Side-chain changes in a nanobody designed against a heavy metal transporter

The target is a heavy metal transporter from Bacteroidota, and the sequence used here may represent just one of its domains.

Target sequence: MKTNIIVENLKCNGCANTIRKDVGHLPGVEAVEVNVNSGCVTITHSHEAVALAVRAKLMHLGYPEVDSVHGVSKLALNARSYVSCAVGKMS

Starting nanobody sequence: QVQLQESGGGLVQAGGSLRLSCAVSGIIASDADMYWYRQAPGKQRELVAIIWDDDKTFYADSAKGRFTISRDNTKNTVYLQMDNLKPEDTAVYYCNAYRDYRNYWGQGTQVTVSS

The two are predicted to dock like this:
Amino acid sequence: MKTNIIVENLKCNGCANTIRKDVGHLPGVEAVEVNVNSGCVTITHSHEAVALAVRAKLMHLGYPEVDSVHGVSKLALNARSYVSCAVGKMS
Amino acid sequence: QVQLQESGGGLVQAGGSLRLSCAVSGIIASDADMYWYRQAPGKQRELVAIIWDDDKTFYADSAKGRFTISRDNTKNTVYLQMDNLKPEDTAVYYCNAYRDYRNYWGQGTQVTVSS
């Protein structure tokens, strides 16, 4: 099954690489597609419950699903997304 | 090699508490993202809780307010404290570690909650 997740803070191809690697290794994830221009992360996964872990990982990496964060938390998540993007480019 | 060993499961009455342990060897648990999953008979495996390598946590809705994930770095062990247990919490609980693009799994521990 496929799930489309529109995320914030997805700015660069390094960010996309981080998402592909870390989300792609979550149990039950079979494929990951990342569209930087639309901010869309598409996962192919074995069953519905897998998507919760994917959303949690995306939030932790600094790419929360749109309309899931508020205020100060959003600023902190933005800072983490720049670090994740830089790490992805360096590898 | 990396091993994850769950313990602490058992039979408990509804409203009771259990603490699960996941003893980790071969890697440092604080350098990994640590997960608890569960699988009830005839159902798909589902996420229960996460503790990230920066000690931030995440809980599935079914666990919020009742379960607490924690890590003891001196024992290289991850815990799941389960309070106010319900029959629907009956499942095999699995510990999972993610580090360096690899997943490691324990064999699971059975939790049975009787009404």
């Amino acid at each position: 099954m496929k799930t489309n997740i529109i995320v914030e803070n997805l700015k660069c191809n390094g960010c996309a690489n981080t998402i592909r690697k870390d989300v792609g290794h979550l149990p039950g994830v079979e494929a990951v597609e990342v569209n930087v221009n639309s901010g869309c992360v598409t996962i192919t996964h074995s069953h519905e419950a897998v998507a919760l872990a994917v959303r949690a990982k995306l939030m932790h990496l600094g790419y929360p699903e749109v309309d899931s964060v508020h205020g100060v938390s959003k600023l902190a998540l933005n800072a983490r997304s720049y670090v994740s993007c830089a790490v992805g480019k360096m590898s | 090699q990396v091993q994850l060993q769950e313990s602490g499961g058992g039979l408990v009455q509804a409203g009771g508490s259990l603490r699960l342990s996941c003893a980790v060897s071969g890697i440092i648990a604080s350098d990994a993202d640590m997960y608890w999953y569960r699988q009830a008979p005839g159902k798909q495996r589902e996420l229960v809780a996460i503790i990230w390598d920066d000690d931030k946590t995440f809980y599935a809705d079914s666990a919020k307010g009742r379960f607490t994930i924690s890590r003891d770095n001196t024992k290289n062990t991850v815990y799941l404290q389960m309070d106010n247990l319900k029959p629907e919490d009956t499942a095999v609980y699995y510990c999972n570690a993610y580090r360096d693009y690899r997943n490691y799994w324990g064999q699971g521990t059975q939790v049975t909650v009787s009404s």

The site on the target comprises the helical residues K21, D22, H25, A49, L52, A53, A56, K57 and H60, together with the loop residues L26, P27 and H47. Residues are numbered sequentially along each chain, so the nanobody's numbers do not follow an antibody scheme. All structures and effects on binding described here are computed, with none measured in the laboratory.

In the starting nanobody, CDR1 meets target L26 and K57, CDR2 lies along the stretch from L52 to H60, and CDR3 covers K21, D22 and H25. Framework residues reach target P27, H47, L52 and A53. Each mutant is compared with its parent, meaning the best design so far.

The first mutant, W52F in CDR2, scores below the parent. The tryptophan rests against target A56, K57 and H60. Phenylalanine still reaches K57 and H60 but loses A56, and the hydrogen bond from nanobody D54 to target H60 also disappears. The smaller ring probably covers too little of this helical surface, and W52 is retained.

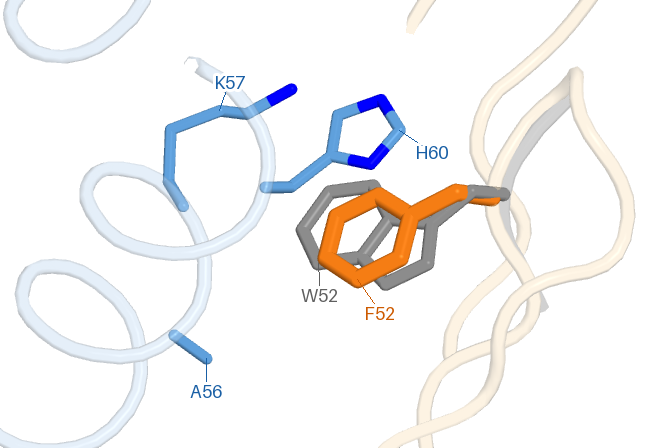
W52F beside target A56, K57 and H60, with the old side chain in gray, the new one in orange and the target's residues in blue. Here and below, any dashes link polar atoms that lie close in one sampled model; the text follows the consensus of the predictions, so the two can differ.

The change I50L, also in CDR2, is predicted to impair binding severely. The isoleucine only grazes target A56, yet with leucine the nanobody cannot be placed reliably on the target. So slight a contact does not explain the result. One possibility is that the β-branched isoleucine supports neighboring interface residues in a way that its isomer cannot.

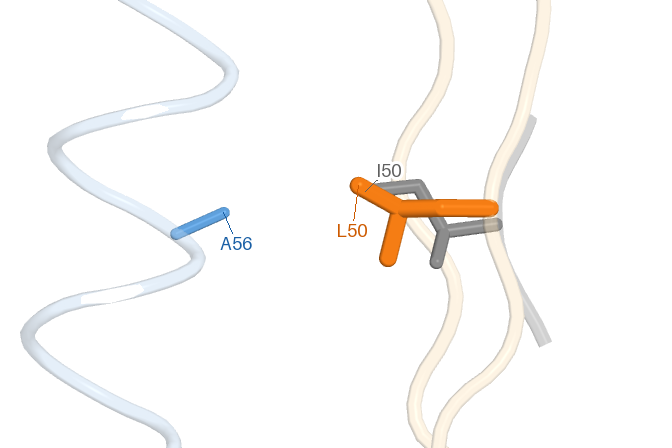
I50L shown with target A56.

With D33E in CDR1, predicted binding is improved. Both aspartate and glutamate form a salt bridge with target K57, so the kind of interaction is the same. Glutamate is longer by a methylene group, which may let its carboxylate meet the lysine at a better distance or with less strain. The D33E mutant becomes the parent.

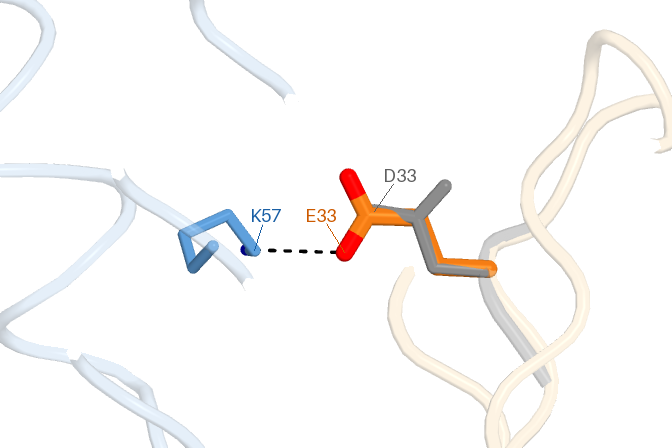
D33E shown with target K57.

In CDR3, Y101V leaves predicted binding essentially unchanged. Like tyrosine, valine lies against target K21 and H25, and its backbone forms a hydrogen bond to H25. A main-chain bond does not require any particular side chain, which may be why the aromatic ring is dispensable. With no clear gain, the parent keeps Y101.

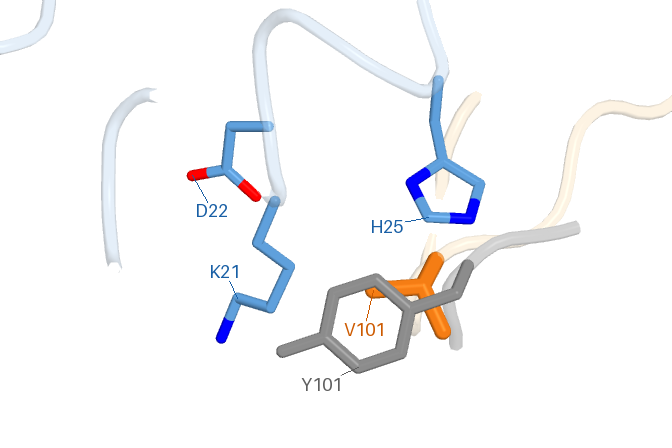
Y101V near target K21, D22 and H25.

The CDR3 mutant Y98L scores about level with the parent. Tyrosine hydrogen-bonds to target D22 and sits against D22 and H25, whereas leucine merely brushes H25, L26 and K57. Other contacts shift as well. Nanobody Y101 exchanges its backbone hydrogen bond to target H25 for a hydrogen bond to D22, while nanobody K56 and N103 settle against target H60 and P27, respectively. These gains may offset the losses, and the change is not carried forward.

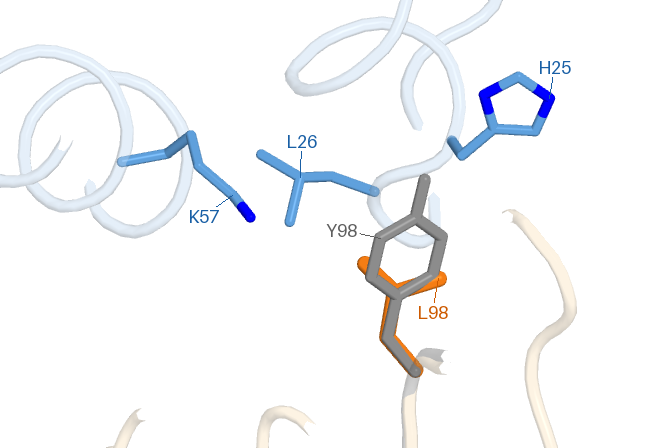
Y98L with target H25, L26 and K57, the old binder superimposed on the new pose.

The CDR2 change D54T is expected neither to help nor to hurt. Although D54 hydrogen-bonds to target H60 in the starting design, it has only a marginal contact with that histidine in the current parent, and the same is true of threonine. The negative charge here seems to contribute little. The parent stays as it is.

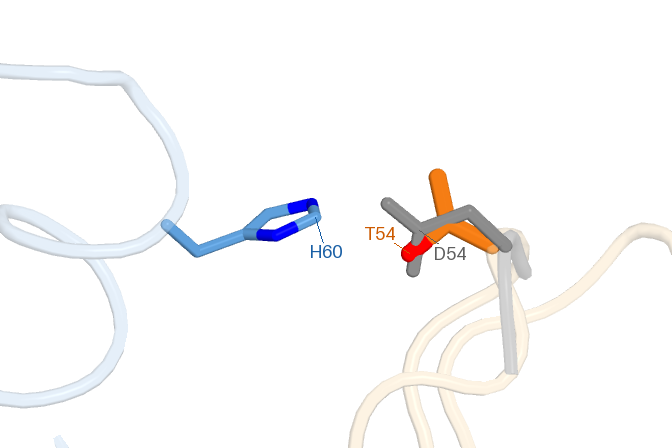
D54T with target H60, the old binder overlaid on the new pose.

The Y98R mutant is expected to be a much weaker binder than the parent. In place of the tyrosine's contacts with target D22 and H25, arginine hydrogen-bonds to the backbone of D22 and lies along H25 and L26, but it also brings a positive charge close to target K57. Nanobody Y35 loses its contact with target L26, and nanobody Y37 loses P27. Nanobody Y101 and N103 shift their contacts just as they do in Y98L, so those shifts are unlikely to account for the decline. Repulsion from K57 and the loss of the neighboring aromatic contacts are more plausible causes.

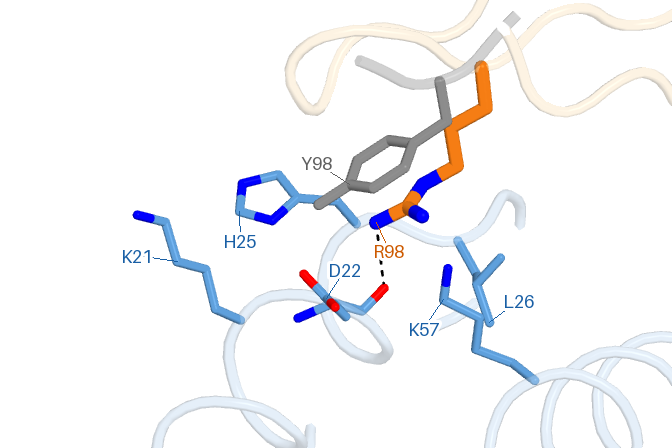
Y98R among target K21, D22, H25, L26 and K57.

Predicted binding is greatly reduced by Y35D in CDR1. The tyrosine rests on target L26, while aspartate finds no stable partner on the target. The contact between framework L47 and target L52 is lost too. A short, charged side chain is a poor match for leucine and is costly to strip of water, so the change probably breaks up a hydrophobic part of the interface.

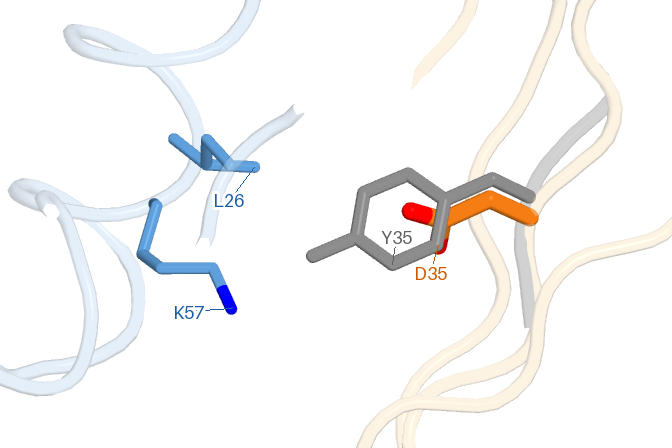
Y35D shown with target L26 and K57.

The W52T mutant scores far below the parent. Where tryptophan spans target A56, K57 and H60, threonine yields no dependable arrangement of the complex, so its contacts cannot be described. Taken with the milder decline for phenylalanine, the result suggests that this position needs a broad aromatic surface to cover the helix.

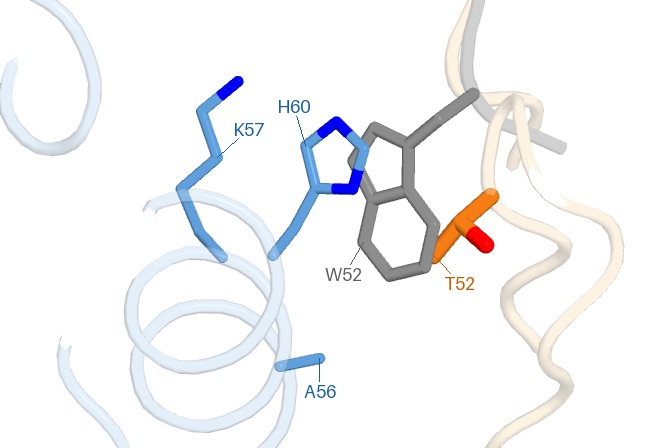
W52T shown with target A56, K57 and H60.

The change D54E is expected to hurt binding. Aspartate lies just within reach of target H60, but glutamate, despite its greater length, makes no persistent contact with the target. Losing so faint a contact hardly explains the outcome. Since threonine is tolerated, this part of CDR2 may simply accommodate short side chains better than a long, flexible one.

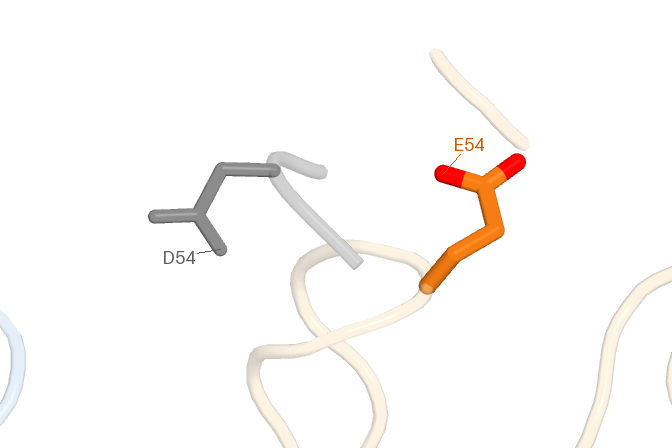
D54E with the old binder superimposed on the new pose and no target residue near enough to be drawn.

Elsewhere in CDR2, F58L is predicted to impair binding sharply. Phenylalanine and leucine both contact target L52 and A56, so the identity of the partners offers no explanation. A flat ring may cover these nonpolar residues more completely than a branched aliphatic group does. Two side chains can touch the same residues without fitting them equally well.

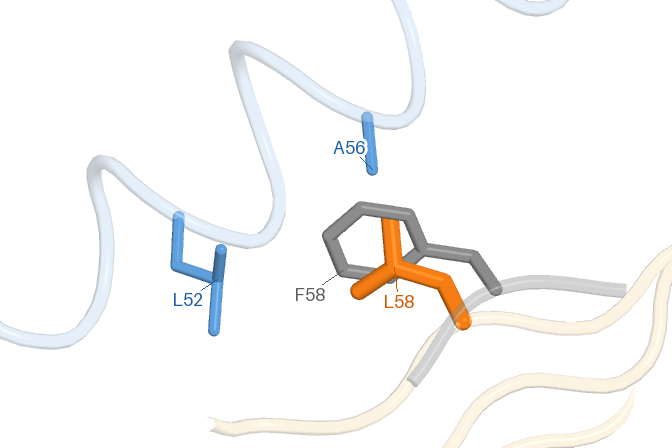
F58L beside target L52 and A56.

With Y98T, predicted binding is reduced. Threonine keeps the contact with target H25 but gives up the tyrosine's hydrogen bond and packing with D22. Nanobody N103 gains a contact with target P27, and nanobody Y101 loses its backbone hydrogen bond to H25, this time without acquiring a bond to D22. Compared with leucine, the smaller, more polar threonine seems to leave more of the loss uncompensated.

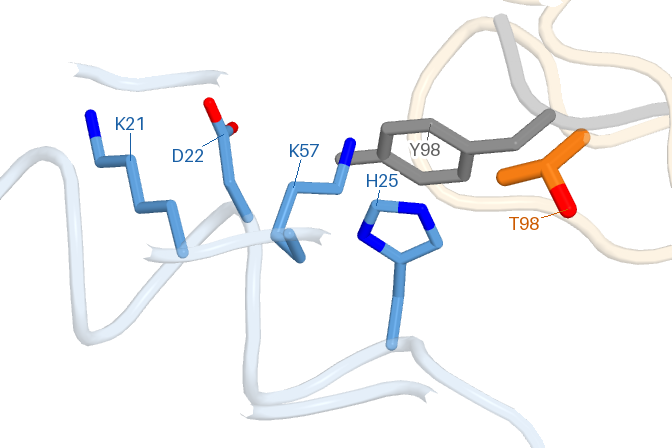
Y98T among target K21, D22, H25 and K57.

The E33V mutant is expected to be a far weaker binder. The glutamate's salt bridge to target K57 gives way to a glancing contact from valine. A nonpolar side chain can neither balance the lysine's charge nor accept a hydrogen bond from it, which is the likely source of the penalty. The parent retains E33.

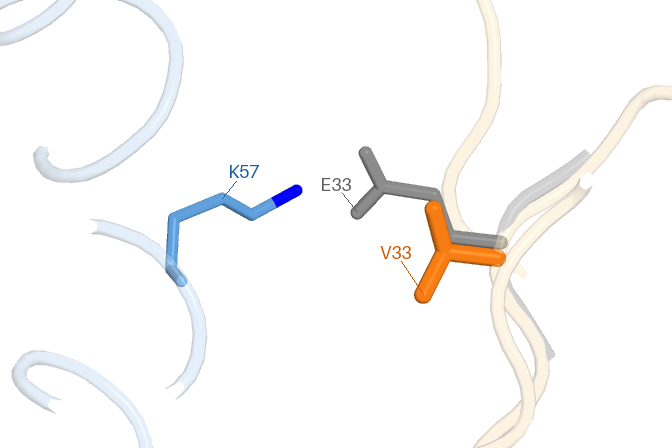
E33V shown with target K57.

At the base of CDR3, N96M is predicted to improve binding. Asparagine scarcely reaches target P27, whereas methionine fits against it, joining framework Y37 and W105 around the proline. The longer, flexible, nonpolar side chain probably fills space beside the proline ring that the polar amide leaves open. This mutant, carrying D33E/N96M, becomes the parent.

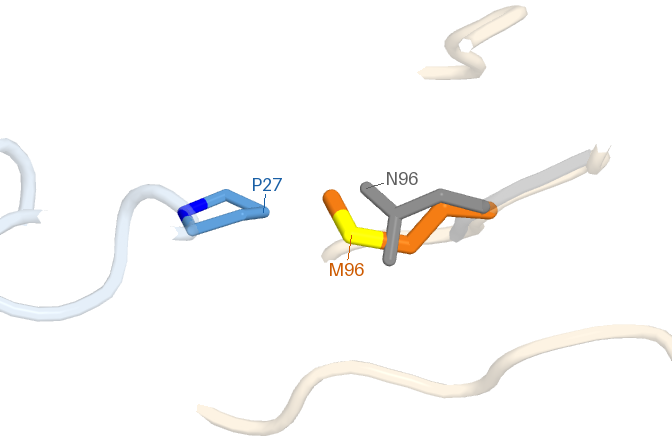
N96M shown with target P27.

The E33T mutant scores below this new parent. Threonine makes only light contact with target K57, and the salt bridge is gone. Nanobody W52 also loses its contact with K57, although nanobody D54 regains a hydrogen bond to target H60. That bond, or the polarity of threonine, may explain why the decline is milder than with valine, but the two mutants have different parents. Both results point to a preference for an acidic residue here.

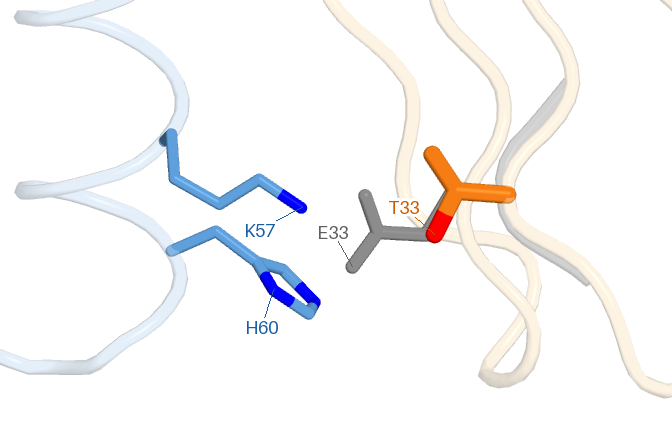
E33T shown with target K57 and H60.

For Y101I, predicted binding is about the same as the parent's. Isoleucine preserves the backbone hydrogen bond and the packing with target H25, but lacks the tyrosine's contact with K21. Together with Y101V, this suggests that neither the ring nor the contact with K21 matters much. The change is not adopted.

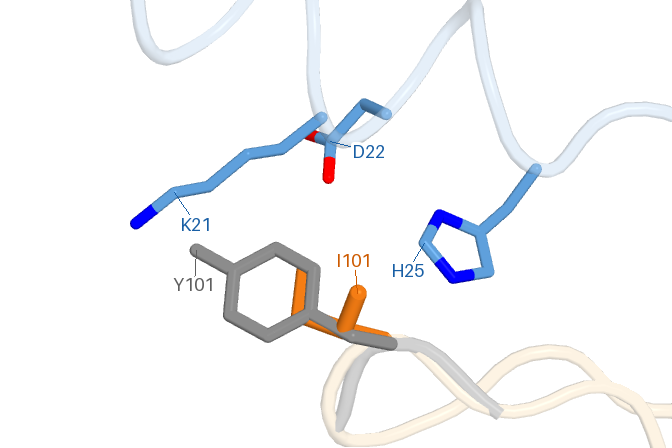
Y101I near target K21, D22 and H25.

The best design overall is D33E/N96M. It is expected to be a stronger binder than the starting nanobody, and its interface is predicted with moderate confidence.

Final nanobody sequence: QVQLQESGGGLVQAGGSLRLSCAVSGIIASDAEMYWYRQAPGKQRELVAIIWDDDKTFYADSAKGRFTISRDNTKNTVYLQMDNLKPEDTAVYYCMAYRDYRNYWGQGTQVTVSS

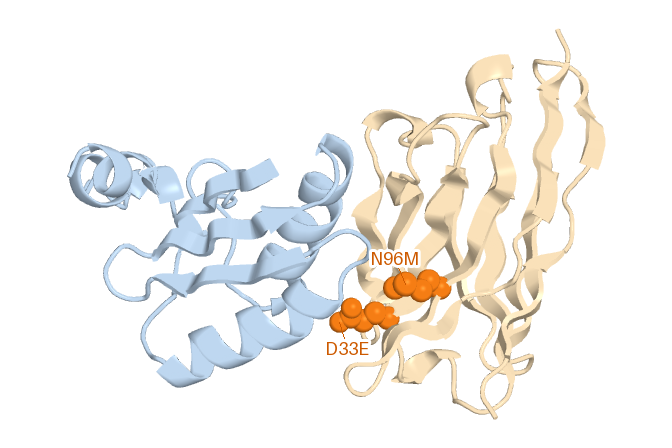
The whole final complex, with the target in pale blue, the nanobody in pale orange and the side chains changed by D33E/N96M as orange spheres.

Against this target, the predictions favor an acidic residue at nanobody position 33 to pair with target K57, preferably glutamate, and a nonpolar side chain such as methionine at position 96 against target P27. They also favor keeping the nanobody's aromatic residues Y35 on target L26, W52 across A56, K57 and H60, and F58 on L52 and A56, along with isoleucine at position 50. Nanobody position 98 accepts tyrosine or leucine, position 101 tyrosine, valine or isoleucine, and position 54 aspartate or threonine. Nanobody Y37, Q44, R45, L47, N103 and W105 complete the modelled interface, but their preferences are untested.

The predictions argue against removing the nanobody's negative charge at position 33, placing aspartate at 35, lengthening 54 to glutamate, or giving 98 either a small polar group or a positive charge close to target K57. They also disfavor smaller side chains at nanobody positions 52 and 58, and even the seemingly conservative exchange of isoleucine for leucine at 50.